# Minibinder variants against a Uma2 family endonuclease

The target is a Uma2 family endonuclease from Cyanobacteriota.

Target sequence, possibly a single domain of the protein: MTFTQKLTFADYLALEDSRQEEKLELINGELIALPPEAWLNNDIAMFVFLQLVAIGVPFQRVKVNSCELQTPVLEVGDAANRYPDLVVVEPVHRAHPSQRMTITLEMPPPLWVMEVVSPGKTNRDRDYIRKRAQYAAVGIPEYVIVDPEEQAVLVLRLEQGEYIEAGRYTGERPLQSPTFPALNLTAAQVLSAGQDG

Starting minibinder sequence: SLYYPAIARIYRVWEVIFADPELAKEYKKLAKEKKKANQGDEEAKKEAKKLWKELIEKVRKKMKELGYTDKEKTERAIAFVFGRFKIK

The predicted pose of the binder on its target:
Amino acid sequence: MTFTQKLTFADYLALEDSRQEEKLELINGELIALPPEAWLNNDIAMFVFLQLVAIGVPFQRVKVNSCELQTPVLEVGDAANRYPDLVVVEPVHRAHPSQRMTITLEMPPPLWVMEVVSPGKTNRDRDYIRKRAQYAAVGIPEYVIVDPEEQAVLVLRLEQGEYIEAGRYTGERPLQSPTFPALNLTAAQVLSAGQDG
Amino acid sequence: SLYYPAIARIYRVWEVIFADPELAKEYKKLAKEKKKANQGDEEAKKEAKKLWKELIEKVRKKMKELGYTDKEKTERAIAFVFGRFKIK
Repeated sequence: MTFTQKLTFADYLALEDSRQEEKLELINGELIALPPEAWLNNDIAMFVFLQLVAIGVPFQRVKVNSCELQTPVLEVGDAANRYPDLVVVEPVHRAHPSQRMTITLEMPPPLWVMEVVSPGKTNRDRDYIRKRAQYAAVGIPEYVIVDPEEQAVLVLRLEQGEYIEAGRYTGERPLQSPTFPALNLTAAQVLSAGQDG
Repeated sequence: SLYYPAIARIYRVWEVIFADPELAKEYKKLAKEKKKANQGDEEAKKEAKKLWKELIEKVRKKMKELGYTDKEKTERAIAFVFGRFKIK
């Protein structure tokens, strides 16, 4: 190891690292490897990807478990970057498609982000509290939380710098996305997407 | 339309800024100066106030030129994009 100081996000972006295949989060100046994604979380994200493409979102603009998003550090322990389970990006974000797939704080925010909650209080608090605060500060108009443990889908709309609940959906209740009026699916469909493949 | 109308108008404000390299540069500079101002830098605070006002006016003019004549809806979209940089 040739680097013994706390890293800034700019330092992290400048690093050349032969291990760039792993997703890393910058937490308190240290790079922390993310655990591999669960099958369920990826299956749900891929299902939603297919639904967005079906309503006309170009597939190049729907990123599953791959787009890096810089986030403000609002409290000690917040990661300076996240990899949302699904991000809808805009043409400005991919203006240079050969470049690193990272949305920085100096870019426009993405318009839509979804997280699938992994089991456990730490994971739940991260999606419901920390990411919620960070994504609001980024300025993302809509944040969707898919919660397999609670069997619910929470749709949050950004209003005056904070997320307000646009709806909480369970069972056969159709989701209502403030961003995508044509999205036509139920909470049950989303929550069951990782079943029986 | 792919997006709900209010979201589409917000995105159009972003497009106006980033389709023009000079406006994009000014926006990025505003973001940097606001960060410094939040940390107590008084010179950055003055610069952020100046950039904020100038950039909003340029964006407002461009939106009008593109046919966005509903002032109330357009101002809401601009406020959504620039509100976090407002200097008190």

Every structure and binding effect described here is computed, and none is measured.

## 1. p.Tyr4Ser

The first swap replaces Tyr4, in the binder's N-terminal loop, with serine. The starting design cannot be placed reliably on the target, so the tyrosine has no assignable contacts.

Predicted binding is far stronger, and this variant becomes the incumbent, the design on which the next swap is made. Ser4 hydrogen bonds to the backbone of target Pro178, and its own backbone bonds to that of target Thr179. A smaller side chain probably lets the main chains approach closely enough to pair.

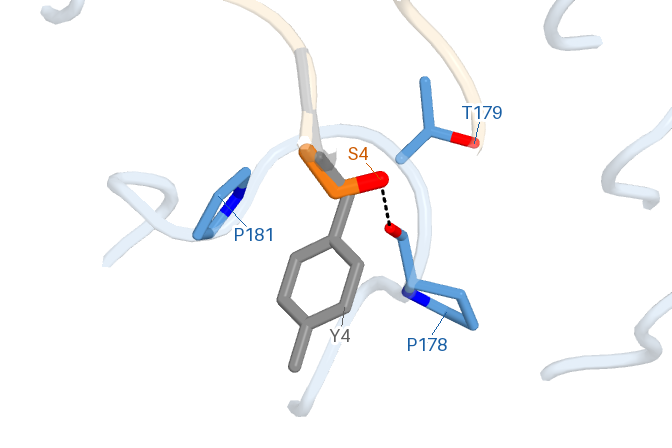
The p.Tyr4Ser swap beside target Pro178, Thr179 and Pro181, with the old side chain gray, the new one orange and target residues blue. Only one of the repeated predictions is pictured each time, with dashes for its possible hydrogen bonds; only those that persist from model to model count as bonds in the text.

## 2. p.Ile7Tyr

Ile7, in the binder's first helix, rests against target Pro141 and Thr179. This step puts tyrosine in its place.

The variant ranks far lower, and Ile7 stays. Tyrosine touches the same target residues, so the contacts alone do not explain the loss. The space may suit a compact aliphatic group better than a rigid ring with a polar tip.

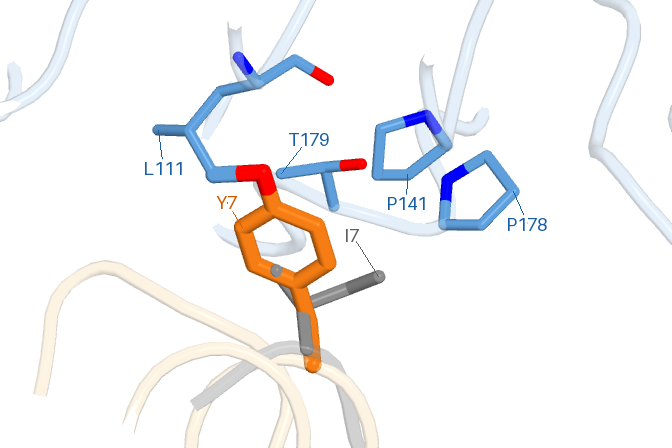
Binder swap p.Ile7Tyr with target Leu111, Pro141, Pro178 and Thr179.

## 3. p.Tyr11Arg

One helical turn further along the binder, Tyr11 lies against target Glu90 and Leu111. It is swapped for arginine.

The result is a predicted gain, and Arg11 joins the incumbent. It keeps those contacts and forms a salt bridge with Glu90, although it sits near the like charge of target Arg61. Binder Tyr3 loses its hydrogen bond to Glu90 and its contact with target Thr179. The salt bridge is a tempting explanation, but the benefit could simply come from removing a bulky ring.

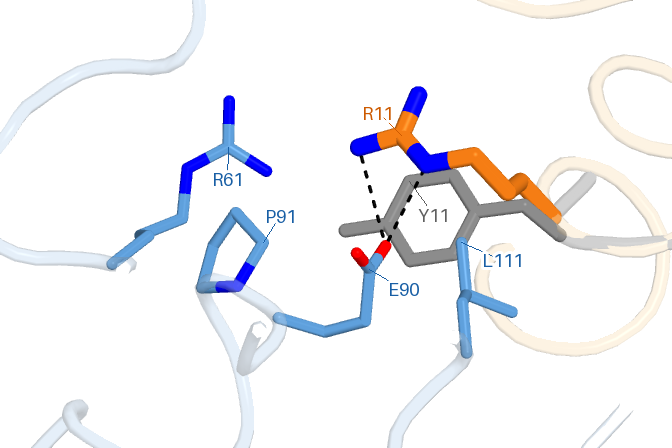
The site of p.Tyr11Arg, showing target Arg61, Glu90, Pro91 and Leu111.

## 4. p.Trp14His

Histidine replaces Trp14, a residue of the binder's first helix that leans on target Pro108 and Pro109.

This swap is predicted to improve binding and is carried forward. His14 meets the same prolines. Aromatic faces generally sit well against proline rings, and histidine may preserve that arrangement with less bulk.

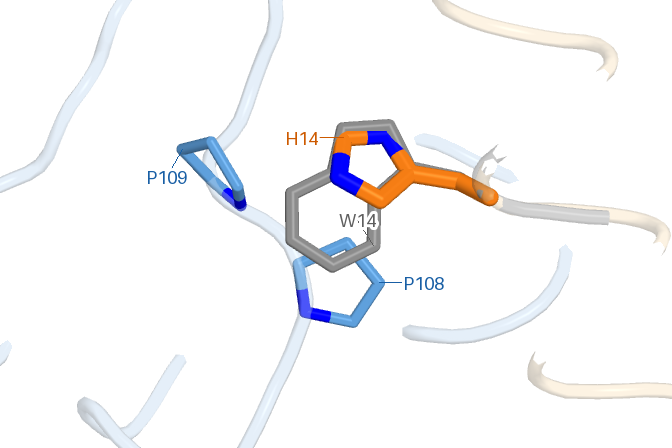
Target Pro108 and Pro109 next to the binder's p.Trp14His swap.

## 5. p.Phe80Ser

In the binder's fourth helix, Phe80 contacts target Pro141 and Leu158. This step exchanges it for serine.

The ranking is essentially unchanged, and the incumbent keeps Phe80. Ser80 makes no lasting contact with the target, which suggests that the ring's hydrophobic packing contributes little.

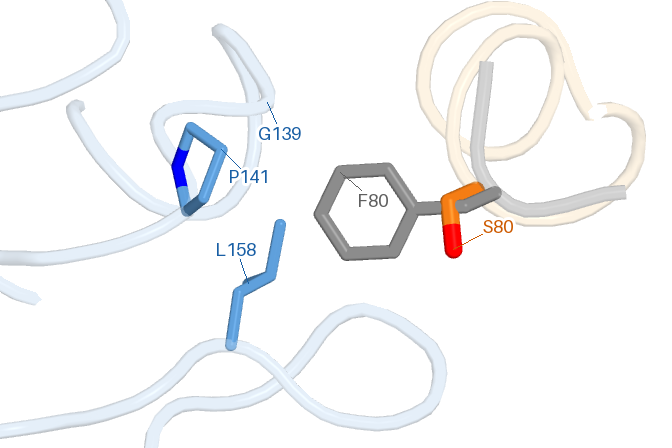
A view of p.Phe80Ser with target Gly139, Pro141 and Leu158.

## 6. p.Arg84Asp

Binder Arg84, also in the fourth helix, hydrogen bonds to the backbone of target Met107 and Val138 and lies against Pro109. Aspartate shortens the side chain and reverses its charge.

A large predicted loss follows, so Arg84 remains. Asp84 only grazes target Gly161, and binder Tyr3 and Ile7 lose contact with target Leu111. Arginine probably matters because it can donate hydrogen bonds to backbone carbonyls, which a carboxylate cannot do.

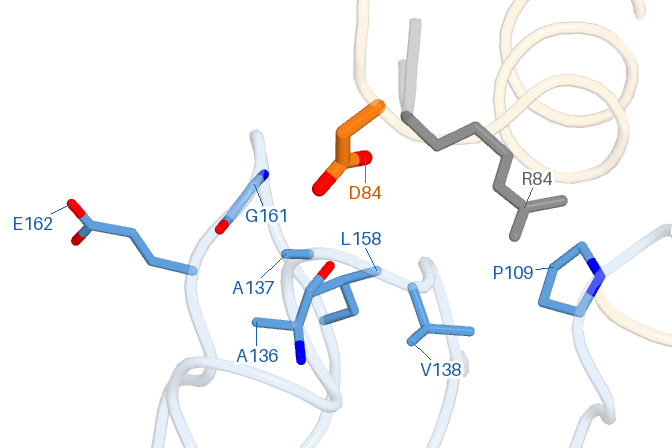
Binder swap p.Arg84Asp among target residues including Pro109, Val138 and Gly161.

## 7. p.Lys32Arg

Lys32, in the binder's second helix, touches target Glu106. Swapping it for arginine preserves the positive charge.

The variant ranks about level with the incumbent and is not adopted. Arg32 keeps the contact and adds a salt bridge to Glu106. Such a pair may bring little net benefit when water already solvates both charges well.

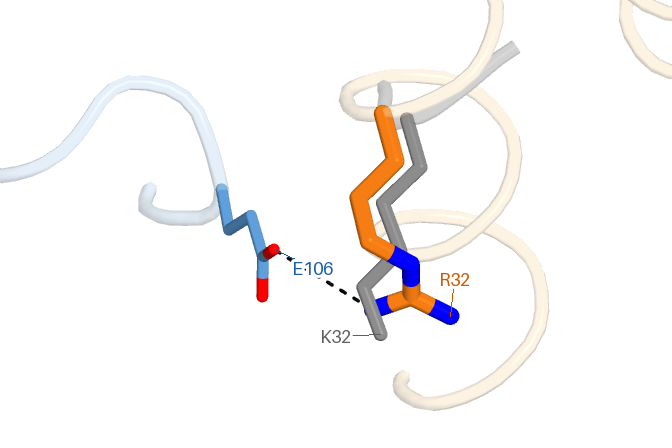
The p.Lys32Arg swap alongside target Glu106.

## 8. p.Arg11Ala

This step trims binder Arg11 to alanine. The arginine forms a salt bridge with target Glu90, touches Leu111 and lies close to Arg61.

Predicted binding is about the same, and Arg11 is retained. Ala11 only brushes Glu90 and Leu111. Binder Tyr3 regains its hydrogen bond to Glu90 and its contact with target Thr179, while binder Leu2 loses target Ile55 and Gly56. The predicted gain in step 3 probably owes more to removing tyrosine than to adding a salt bridge, though compensation by Tyr3 is also possible.

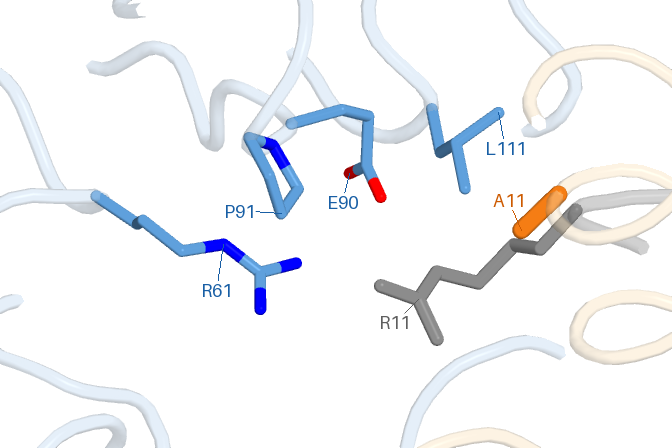
Target Arg61, Glu90, Pro91 and Leu111 around p.Arg11Ala.

## 9. p.Lys28Glu

Lys28, in the binder's second helix, sits against target Glu106. Here it becomes glutamate, reversing the charge.

The swap is neutral in silico, and the incumbent stands. Glu28 still touches Glu106, binder Lys35 gains a salt bridge to that same target residue, and binder Ile7 loses target Leu111. Perhaps charge at position 28 matters little, or the new bridge offsets the repulsion.

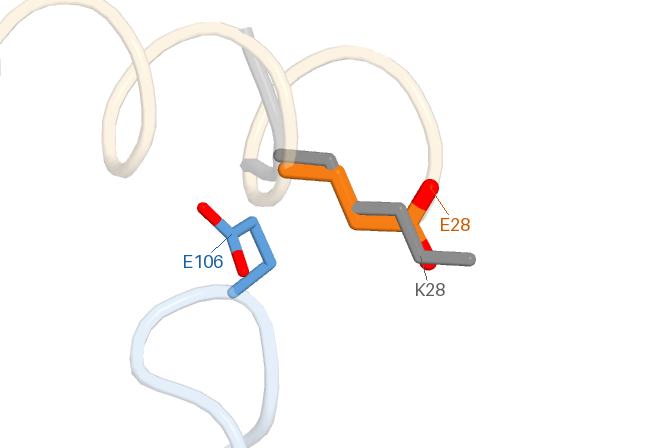
Binder swap p.Lys28Glu shown with target Glu106.

## 10. p.Ser4Asp

Aspartate takes the place of binder Ser4. In the incumbent, this serine hydrogen bonds to the backbone of target Pro178, pairs main chain to main chain with Thr179 and touches Pro181.

There is no clear predicted gain or loss, so Ser4 stays. Asp4 gives up Pro178 and Pro181, but keeps the backbone pairing and rests on Thr179. That pairing looks more important than the serine hydroxyl.

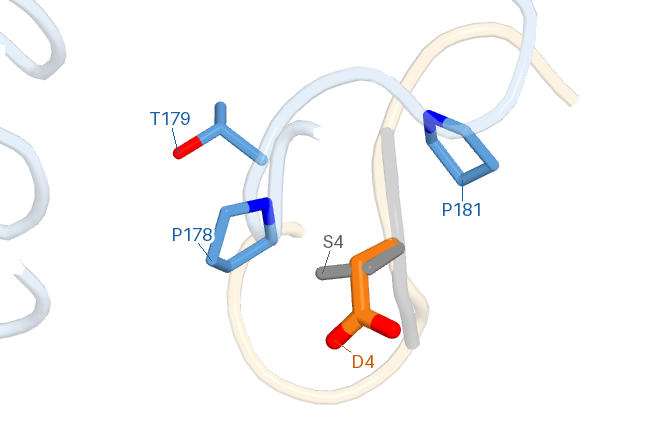
The site of p.Ser4Asp with target Pro178, Thr179 and Pro181.

## 11. p.Ala31Lys

Ala31, in the binder's second helix, contacts target Glu106. This step introduces lysine there.

The variant underperforms in silico by a wide margin and is set aside. Lys31 hydrogen bonds to the backbone of target Leu105 and forms no salt bridge with Glu106. Binder Ile7, Phe18 and Lys32 lose target Leu111, Val92 and Glu106, respectively. Such scattered changes suggest that the long side chain shifts the binder where alanine allows a close approach.

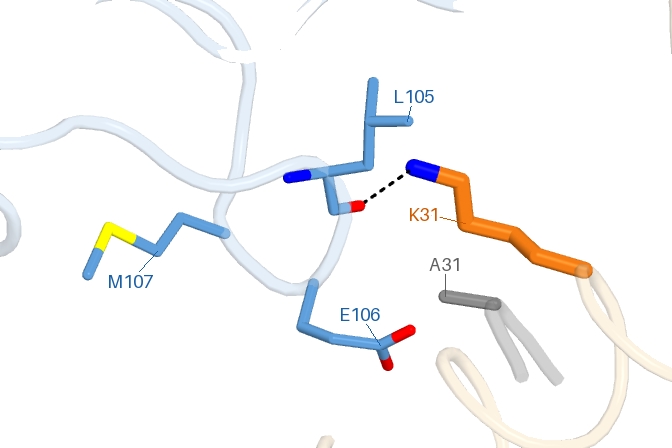
A close view of p.Ala31Lys and target Leu105, Glu106 and Met107.

## 12. p.Phe80Lys

Binder Phe80, which lies on target Pro141 and Leu158, is now swapped for lysine.

Predicted binding holds steady, and the swap is not kept. Lys80 trades the ring's contacts for a salt bridge with target Glu159. Taken with the serine result, this suggests that neither interaction counts for much here.

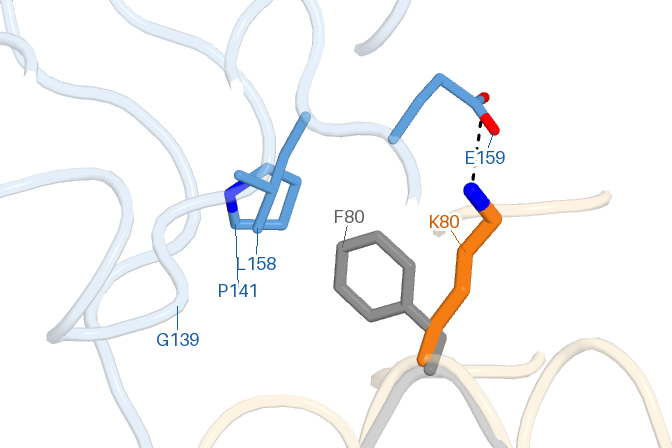
Binder swap p.Phe80Lys with target Gly139, Pro141, Leu158 and Glu159.

## 13. p.Leu2Val

Leu2, in the binder's N-terminal loop, nestles against target Ile55, Gly56, Val57 and Phe180. Valine shortens it by one carbon.

The two designs rank about equally, leaving Leu2 in place. Val2 reaches all of those residues except Ile55, and binder Tyr3 loses its hydrogen bond to target Arg61. A smaller hydrophobic group apparently covers enough of this patch.

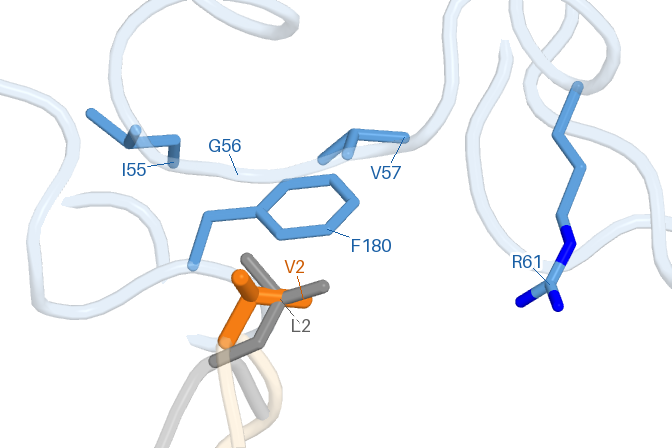
Target Ile55, Gly56, Val57, Arg61 and Phe180 around p.Leu2Val.

## 14. p.His14Leu

This step substitutes leucine for binder His14, which rests on target Pro108 and Pro109.

Predicted binding is weaker, and the incumbent keeps histidine. Leu14 holds Pro108 but not Pro109, and binder Tyr3 and Ile7 lose target Leu111. With histidine ranking above both tryptophan and leucine, a small, flat ring seems the best match for these prolines.

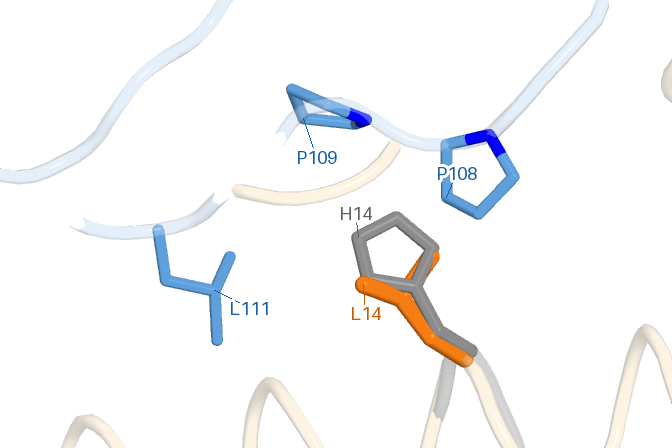
The p.His14Leu swap beside target Pro108, Pro109 and Leu111.

## 15. p.Phe80Gly

Glycine replaces binder Phe80, removing the side chain that meets target Pro141 and Leu158.

The ranking hardly moves, and Phe80 stays. Gly80 has no persistent target contact, and binder Ile7 loses target Leu111. Tolerance even of glycine, usually unfavorable in helices, suggests that this position bears little of the interface.

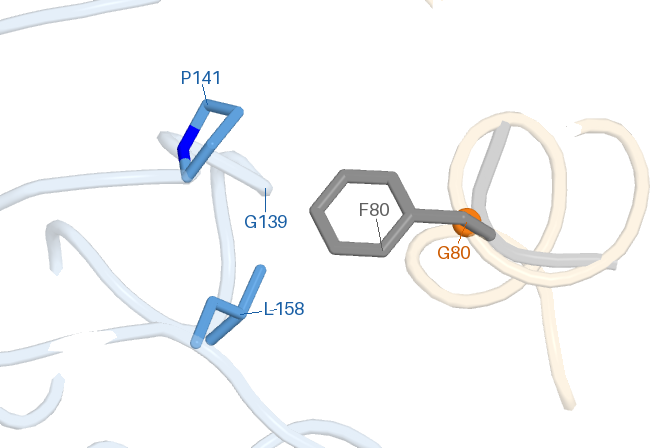
Target Gly139, Pro141 and Leu158 near p.Phe80Gly.

## 16. p.Tyr3Ala

From the binder's N-terminal loop, Tyr3 hydrogen bonds to target Arg61 and lies against Leu111 and Phe180. It is cut back to alanine.

The swap is predicted to impair binding severely, so Tyr3 remains. Ala3 has only a glancing contact with target Thr179. Binder Leu2, Ser4 and Arg11 also lose target Ile55, Pro181 and Leu111, respectively. The ring probably covers hydrophobic surface and steadies its neighbors. Its hydrogen bond seems less important, since step 13 loses it at no evident cost.

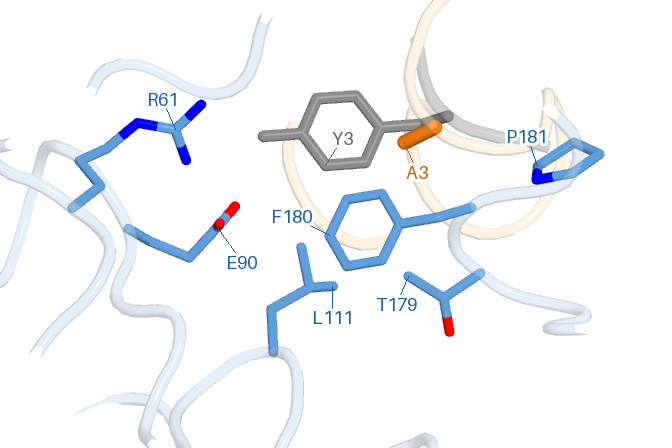
Binder swap p.Tyr3Ala with target Arg61, Leu111, Thr179 and Phe180.

## 17. p.Tyr27Gln

Tyr27, in the binder's second helix, leans on target Glu106. This step makes it glutamine.

Predicted binding is much weaker, and the incumbent stands. Gln27 finds no stable partner on the target. Binder Ala31 and Lys32 lose Glu106 too, although binder Lys28 gains a salt bridge to it. The broad ring may help seat this helix against the target loop.

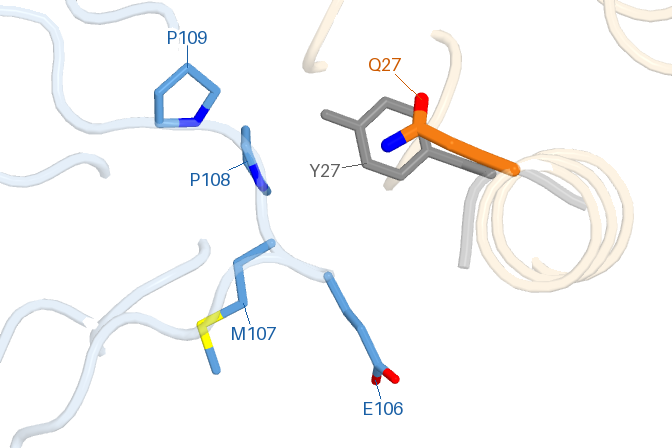
The site of p.Tyr27Gln with target Glu106, Met107, Pro108 and Pro109.

## 18. p.Arg84Phe

Phenylalanine replaces binder Arg84, which bonds to the backbone of target Met107 and Val138 and touches Pro109.

The variant ranks far lower and is dropped. Phe84 rests on target Gly139 without those hydrogen bonds, and binder Tyr3 and Ile7 lose target Leu111. As with aspartate, the likely cause is the absence of a long hydrogen bond donor.

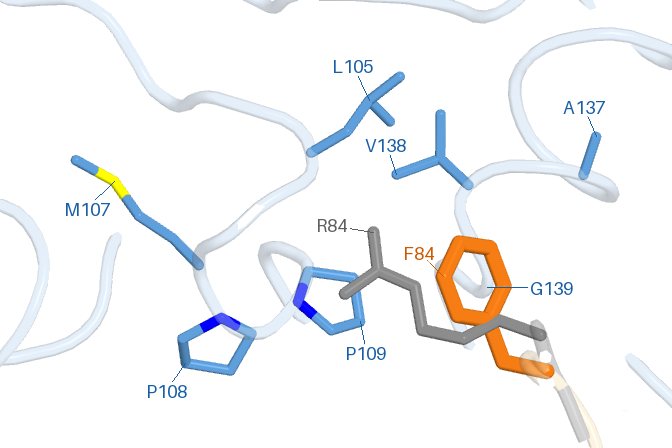
Binder swap p.Arg84Phe with target Met107, Pro109, Val138 and Gly139.

## The resulting design

The best design carries p.Tyr4Ser, p.Tyr11Arg and p.Trp14His. It ranks far higher than the start, and its interface is predicted with confidence.

Final sequence: SLYSPAIARIRRVHEVIFADPELAKEYKKLAKEKKKANQGDEEAKKEAKKLWKELIEKVRKKMKELGYTDKEKTERAIAFVFGRFKIK

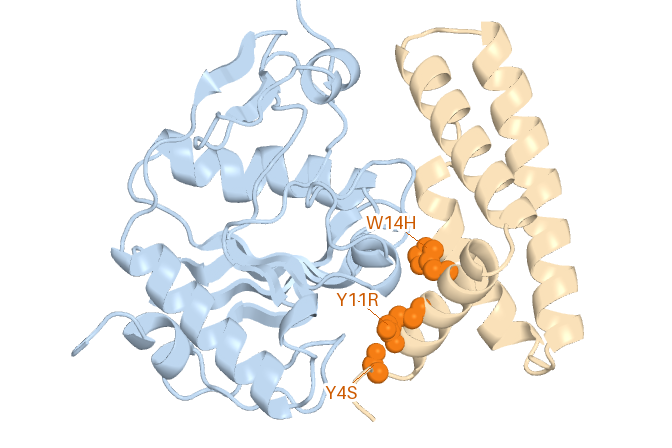
The final complex, with the target pale blue, the binder pale orange and side chains that differ from the start as orange spheres.

## What this target wants from a binder

At the binder's N-terminus, the predictions favor an aromatic ring at position 3 against target Leu111 and Phe180, a short residue at 4 that permits backbone pairing with target Thr179, and a compact aliphatic group at 7. Around the target loop from Glu106 to Pro109, they favor a small ring at binder position 14, tyrosine at 27, a small residue at 31, and arginine at 84 to bond with the target backbone.

Binder positions 2, 28, 32 and 80 tolerate the swaps tried, and 11 accepts arginine or alanine. Added salt bridges bring no clear predicted benefit by themselves. The predictions disfavor tyrosine at 4, 7 or 11, tryptophan or leucine at 14, lysine at 31, and loss of the side chains of Tyr3, Tyr27 or Arg84.